Client: The target is the PTS system sorbose subfamily transporter subunit IIB from the Terrabacteria group, or possibly one domain of it.

Target sequence: MKNIVLTRIDDRLIHGQVVTAWIKQYPINKILIIDDELSQNRLMERIYKAAAPMGVEVLIQSVSEAREFLKEEPVRGENFLVLVKVPEIIESLLKEGIEIEKVILGGMGAKNGRKTFNRNVSASGEEVECFKRIVEGGVEIFYQLVPNDKAVNIRSLF

Starting minibinder: MEELEEVLEAIVETVEGNKELAKEFLDHPDLIKEYLEKKGVKVSSDYLVMFINLRDASKYDPNILDKKEKVTGISKEKFKRLLRRVFGNL

The predicted pose of the binder on its target:
Amino acid sequence: MKNIVLTRIDDRLIHGQVVTAWIKQYPINKILIIDDELSQNRLMERIYKAAAPMGVEVLIQSVSEAREFLKEEPVRGENFLVLVKVPEIIESLLKEGIEIEKVILGGMGAKNGRKTFNRNVSASGEEVECFKRIVEGGVEIFYQLVPNDKAVNIRSLF
Amino acid sequence: MEELEEVLEAIVETVEGNKELAKEFLDHPDLIKEYLEKKGVKVSSDYLVMFINLRDASKYDPNILDKKEKVTGISKEKFKRLLRRVFGNL
């Protein structure tokens, strides 16, 4: 199984000082973005590759591709940030048997069907139930925008 | 590249001149996507997010527009103009 050192939900994906702060705290040299629509957009792939810091490679995969990829043998020196827009993708990885013990919830923006859940986080009823299932399965989810913020365990927010 | 430029121009033409829409765009791009679709502009959320991320980065990364020009082929002068038309009064 690939070496996942950080898993983060942030619907802005790779944005400026936020991603750079996290990469400084963890030995990350690969970012795996998992998103079905984005996986079919070569221009956005080039844009996200250019947005990553030097020495960090960006990969973009569909959910089905990522489920198979993350089960492959680890390559020495490869350390992954898994980056997704929504919690359902994380639940799909867990159902595939991919080991994730902790998730950092960075941000989910407002859209129709979502209501405020926490600062910078809006979620639908289905997304909140997804959070609950992930937590009930033994995975901790912490709200934390940047590493210097205090992490808030979202179990306290249900 | 011409597809991205046309999409960005359509976004800007639909949103420019409206301070409340520009603020909502920064905070909630998916709500702006829905507004744009009602106006006949079909756009991926990823392009909206890219545009917001570019605006934020332009405030502290002096090289960001050069990087975007290299990757997209859209001139940095064009990007500055598009950003100003939407966010210049915020």

Consultant: All structures and effects here are computed, not measured, with each effect drawn from a comparison of predicted interfaces.

Client: The first round tries Y47→T/V49→F in the binder's fourth helix. What happens?

Consultant: The pair is predicted to be strongly deleterious, leaving no reliable pose. In the starting design, Y47 hydrogen-bonds to target N41 and rests on target M44, while V49 touches target R12. Threonine may be too short, or phenylalanine too bulky.

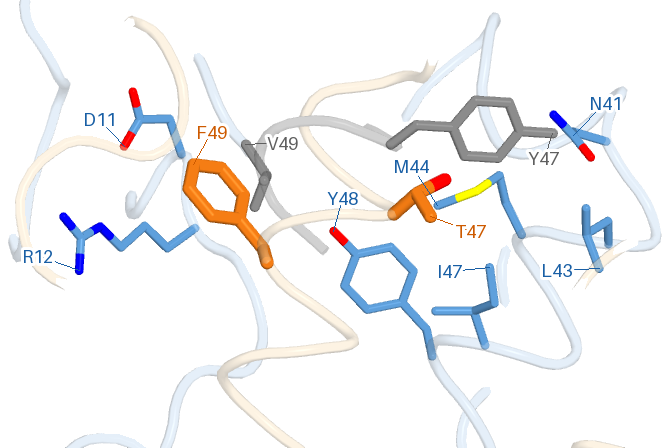
Y47→T/V49→F near target R12, N41 and M44, with old side chains gray, new ones orange and target residues blue. Only one of the repeated predictions is pictured each time, with dashes for its possible hydrogen bonds; the text goes by what most predictions agree on, which may be fewer bonds.

Client: What about L26→F/E34→L, in helices two and three?

Consultant: This scores far below the starting design, with no dependable placement. Binder L26 only grazes target R12, whereas E34 hydrogen-bonds to target N112. Leucine's side chain cannot make such bonds, but the larger ring at 26 could also be responsible.

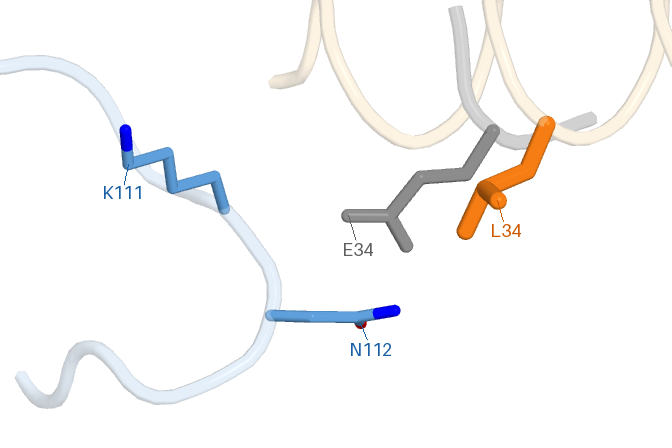
E34→L beside target K111 and N112.

Client: And I52→A/K68→N, in helices four and five?

Consultant: That is computed to be favorable and becomes the baseline. Before and after, binder positions 52 and 68 hardly reach target R12 and I47, respectively. Elsewhere, binder K67 gains contact with target A50, and E34 loses its bond to the target's N112 backbone. These contacts don't clearly explain the gain.

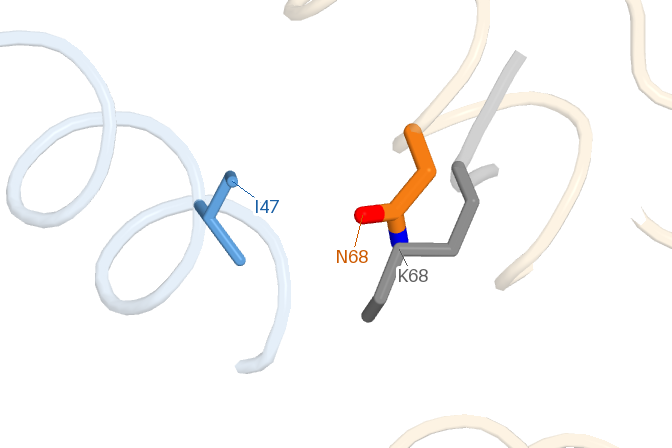
K68→N near target I47.

Client: With those kept, how does D46→Y/V71→D fare?

Consultant: It is predicted to be highly deleterious, and the pose becomes uncertain. Binder D46 forms a salt bridge with target K85, and V71 lies against target R46 and I47. Tyrosine removes the charge pairing, while aspartate brings charge to a partly hydrophobic patch. Either could hurt.

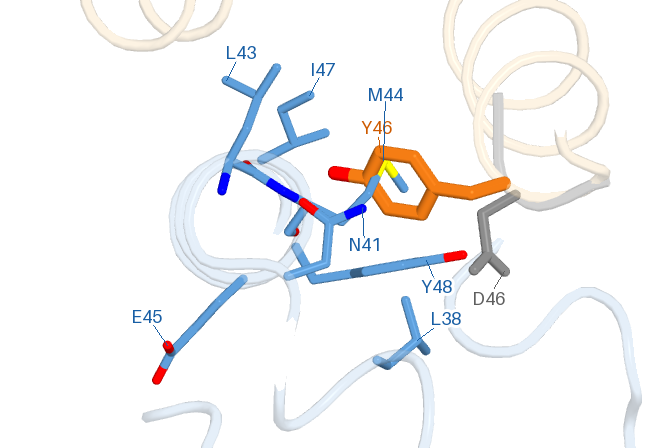
D46→Y overlaid on the earlier pose, near target L38, M44 and Y48.

Client: What does D30→V/K67→E do?

Consultant: It scores well below the baseline and yields no trustworthy complex. Binder D30 touches target K111 but sits near the like-charged target D11, and K67 contacts target A50. Any relief of repulsion may be outweighed by placing branched valine in a helix or reversing the charge at 67.

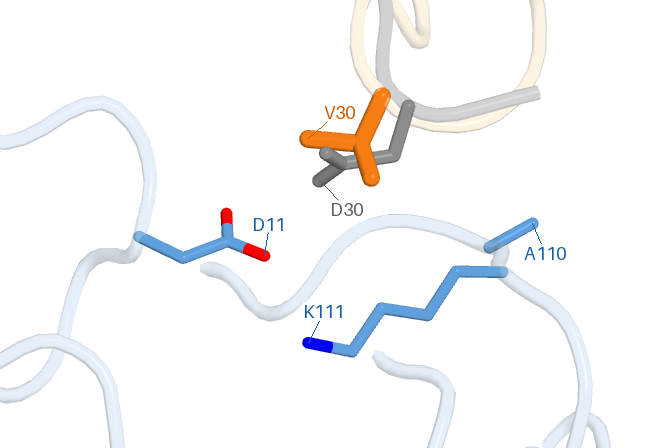
D30→V overlaid on the earlier pose, beside target D11, A110 and K111.

Client: How about P29→Y/E34→D, both in helix three?

Consultant: The result is computed to be very unfavorable. Position 29 only brushes target R12 either way, and the shorter D34 loses the hydrogen bond to target N112. Binder L26 also loses its backbone bond to target R12, and H28 lets go of target A110, suggesting that this whole stretch shifts.

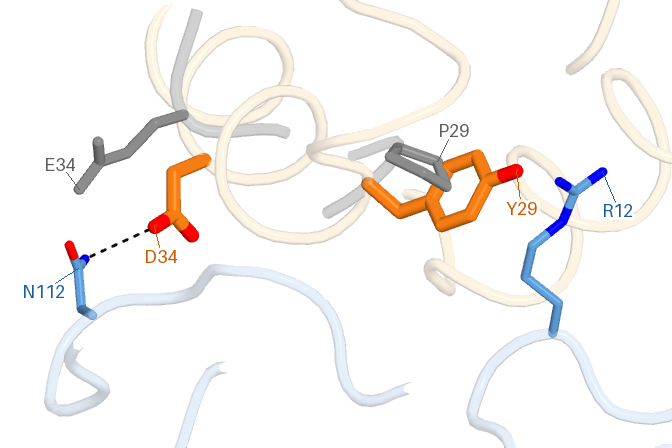
P29→Y/E34→D near target R12 and N112.

Client: What comes of D30→N/D56→E?

Consultant: This pair is predicted to be beneficial and is carried forward as the baseline. Binder N30 still touches target K111, without a negative charge beside target D11. The longer E56 keeps the salt bridge to target R12 and adds a hydrogen bond to target H15. Binder Y60 also gains packing and a hydrogen bond with target G16. Less repulsion and better reach are both plausible, but cannot be separated.

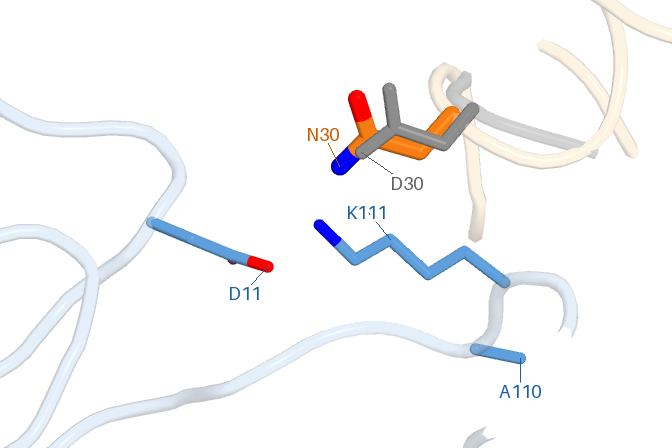
D30→N beside target D11, A110 and K111.

Client: Next is D46→N/N53→H, both in helix four.

Consultant: That scores far below the new baseline. Binder N46 avoids the like charge of target E37, but trades the salt bridge with target K85 for a hydrogen bond. N53 bonds to both the side chain and backbone of target R12, whereas H53 bonds to the target backbone at I14, G16 and A51. Binder L26 loses target R12 and H28 loses target A110, so the new bonds seem to come at the expense of existing ones.

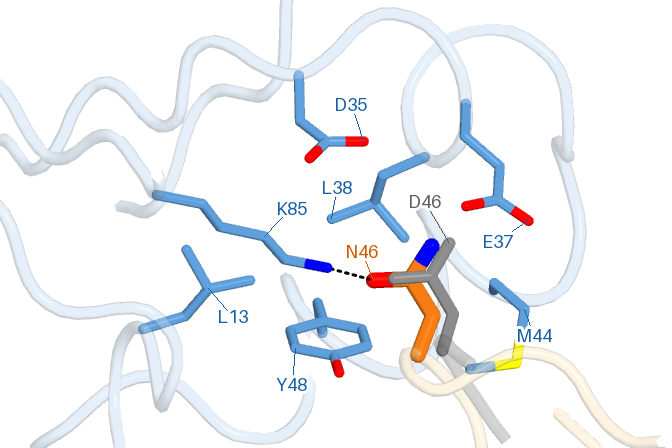
D46→N among target E37, L38, Y48 and K85.

Client: And H28→N/D46→N?

Consultant: This is computed to be unfavorable, though less severely. In the binder's loop, N28 keeps the hydrogen bond to the target's A110 backbone but loses the packing histidine provides. N46 hydrogen-bonds to target E37 and K85, without the salt bridge or the contact with target M44. Binder E56 also loses target H15.

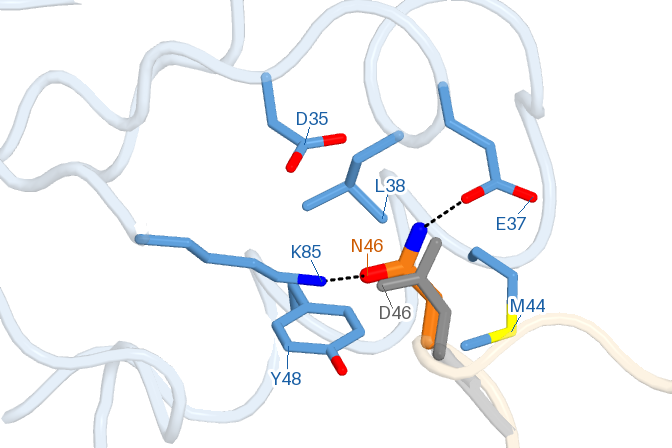
D46→N near target E37, M44 and K85.

Client: Where does E34→Q/N68→H land?

Consultant: It is predicted to be neutral, so the baseline stays. Binder Q34 has no stable target contact, giving up the bond to N112, while H68 now rests against target I47. The effects may cancel, or neither contact may matter much.

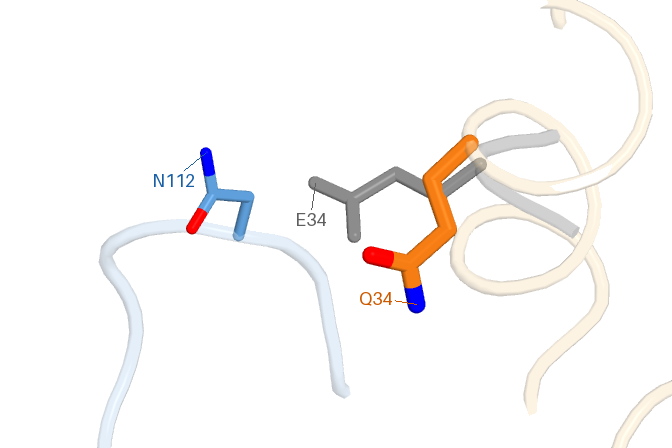
E34→Q near target N112.

Client: What if the round combines H28→N/N53→H?

Consultant: The combination is predicted to be strongly deleterious. Binder N28 scarcely reaches target G109 and A110, and H53 again turns to the target backbone at I14 and G16. Target R12 loses its bonds to binder positions 26 and 53 and its salt bridge with E56, which may be the main cost.

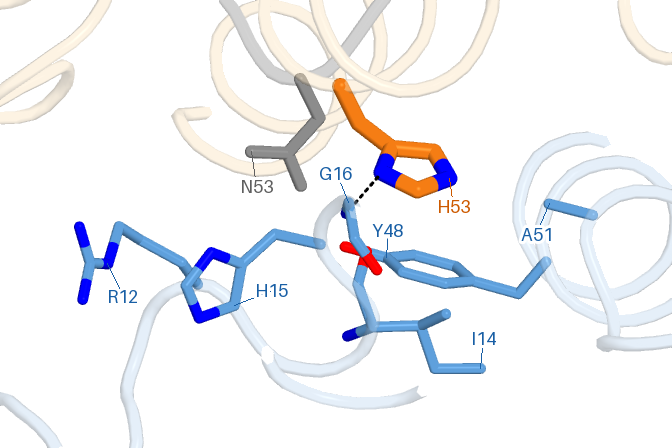
N53→H among target R12, I14, H15 and G16.

Client: And N53→H/Y60→R?

Consultant: It also scores far below the baseline. Binder H53 leaves target R12 for I14 and A51. Y60 packs against target G16 and Q17 and bonds to their backbone, but R60 hardly meets them. All three pairs containing H53 fall steeply, which suggests that the ring disturbs the arrangement around target R12, though it is never tried alone.

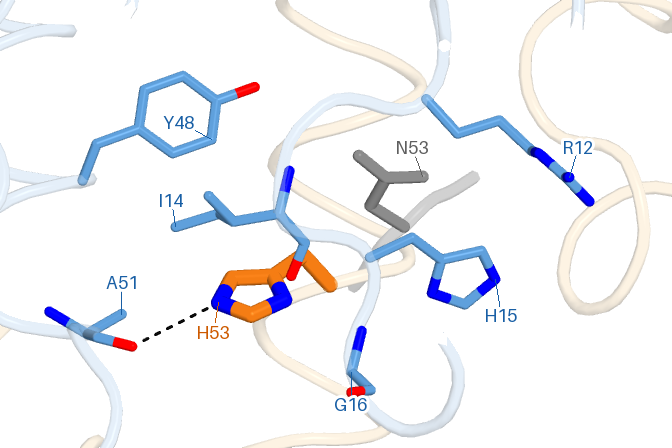
N53→H near target R12, I14 and A51.

Client: How does D46→N/Y60→R compare?

Consultant: It is computed to be unfavorable, with a smaller drop than the preceding round. Binder N46 again replaces the salt bridge with hydrogen bonds to target E37 and K85. R60 touches target T20 instead of G16 and Q17, and H28 loses target A110. Every pair containing N46 falls short, hinting that the charge at 46 is useful.

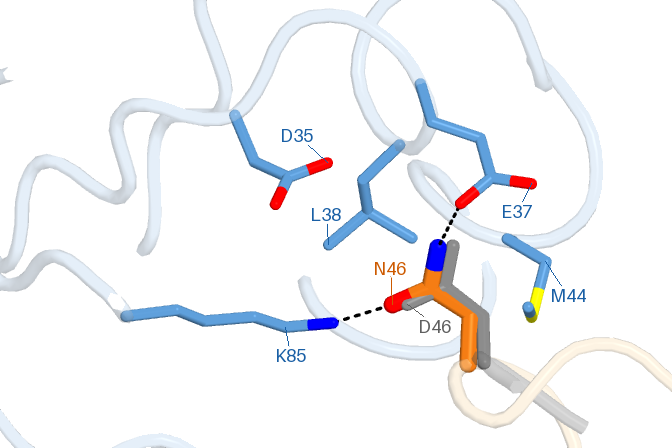
D46→N beside target E37, L38 and K85.

Client: What about M1→W/K67→V?

Consultant: These changes are predicted to be very deleterious, and no convincing pose emerges. The binder's terminal M1 lies on target L43, and K67 on target A50. Tryptophan might crowd the first site, or valine fall short of the second. Both pairs replacing K67 lose the pose, though neither isolates it.

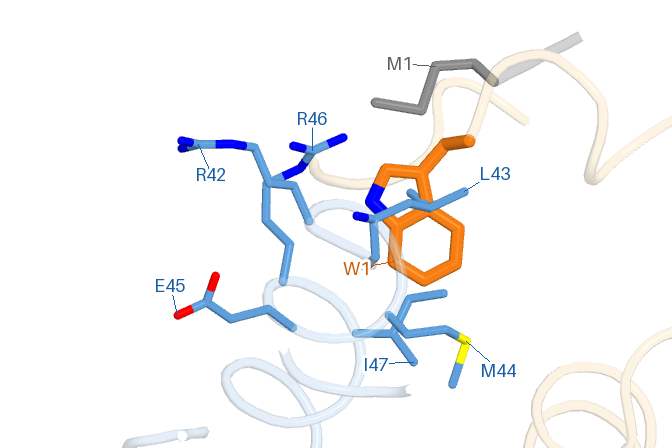
M1→W overlaid on the earlier pose, near target L43, R46 and I47.

Client: And E56→G/T72→N?

Consultant: That scores far below the baseline, with the binder's placement unresolved. Glycine removes the side chain that engages target R12 and H15, and may loosen helix four. Asparagine at 72 lacks the threonine methyl group that probably suits contact with target I47.

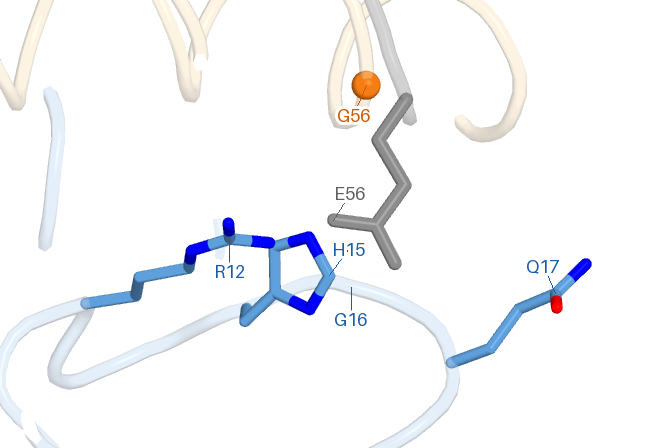
E56→G near target R12 and H15.

Client: Which design is best overall?

Consultant: The one carrying I52→A/K68→N and D30→N/D56→E. It scores far above the start and has a confidently predicted interface.

Final sequence: MEELEEVLEAIVETVEGNKELAKEFLDHPNLIKEYLEKKGVKVSSDYLVMFANLREASKYDPNILDKNEKVTGISKEKFKRLLRRVFGNL

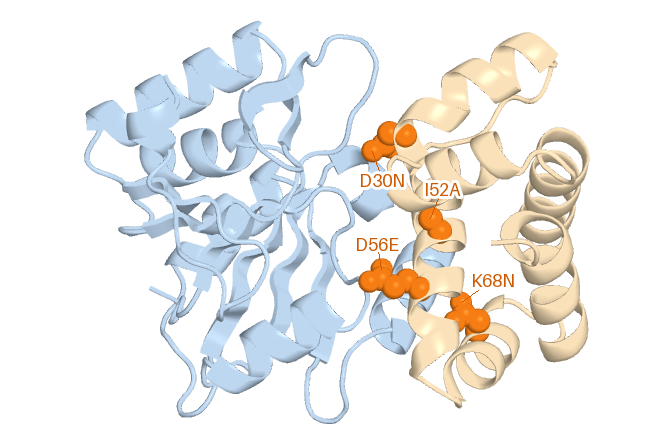
The final complex, with the target pale blue, the binder pale orange and side chains that differ from the start as orange spheres.

Client: So what does this target want from a binder?

Consultant: The predictions favor surrounding target R12 with polar partners: asparagine at binder position 53, glutamate at 56 and the backbone of 26. Tyrosine at 60 extends this patch to target G16 and Q17. Nearby, they favor histidine at 28 against target A110 and neutral asparagine at 30 beside target D11.

On the other side, they favor aspartate at 46 for target K85, tyrosine at 47 for target N41 and M44, and lysine at 67 against target A50. Binder M1, L4, M50, V71 and T72 supply nonpolar contact across target L43, M44 and I47.

The changes to avoid appear to be histidine at 53, arginine at 60, loss of the acid at 46 or 56, and replacement of K67. Since all changes come in pairs, each single-position preference remains an inference.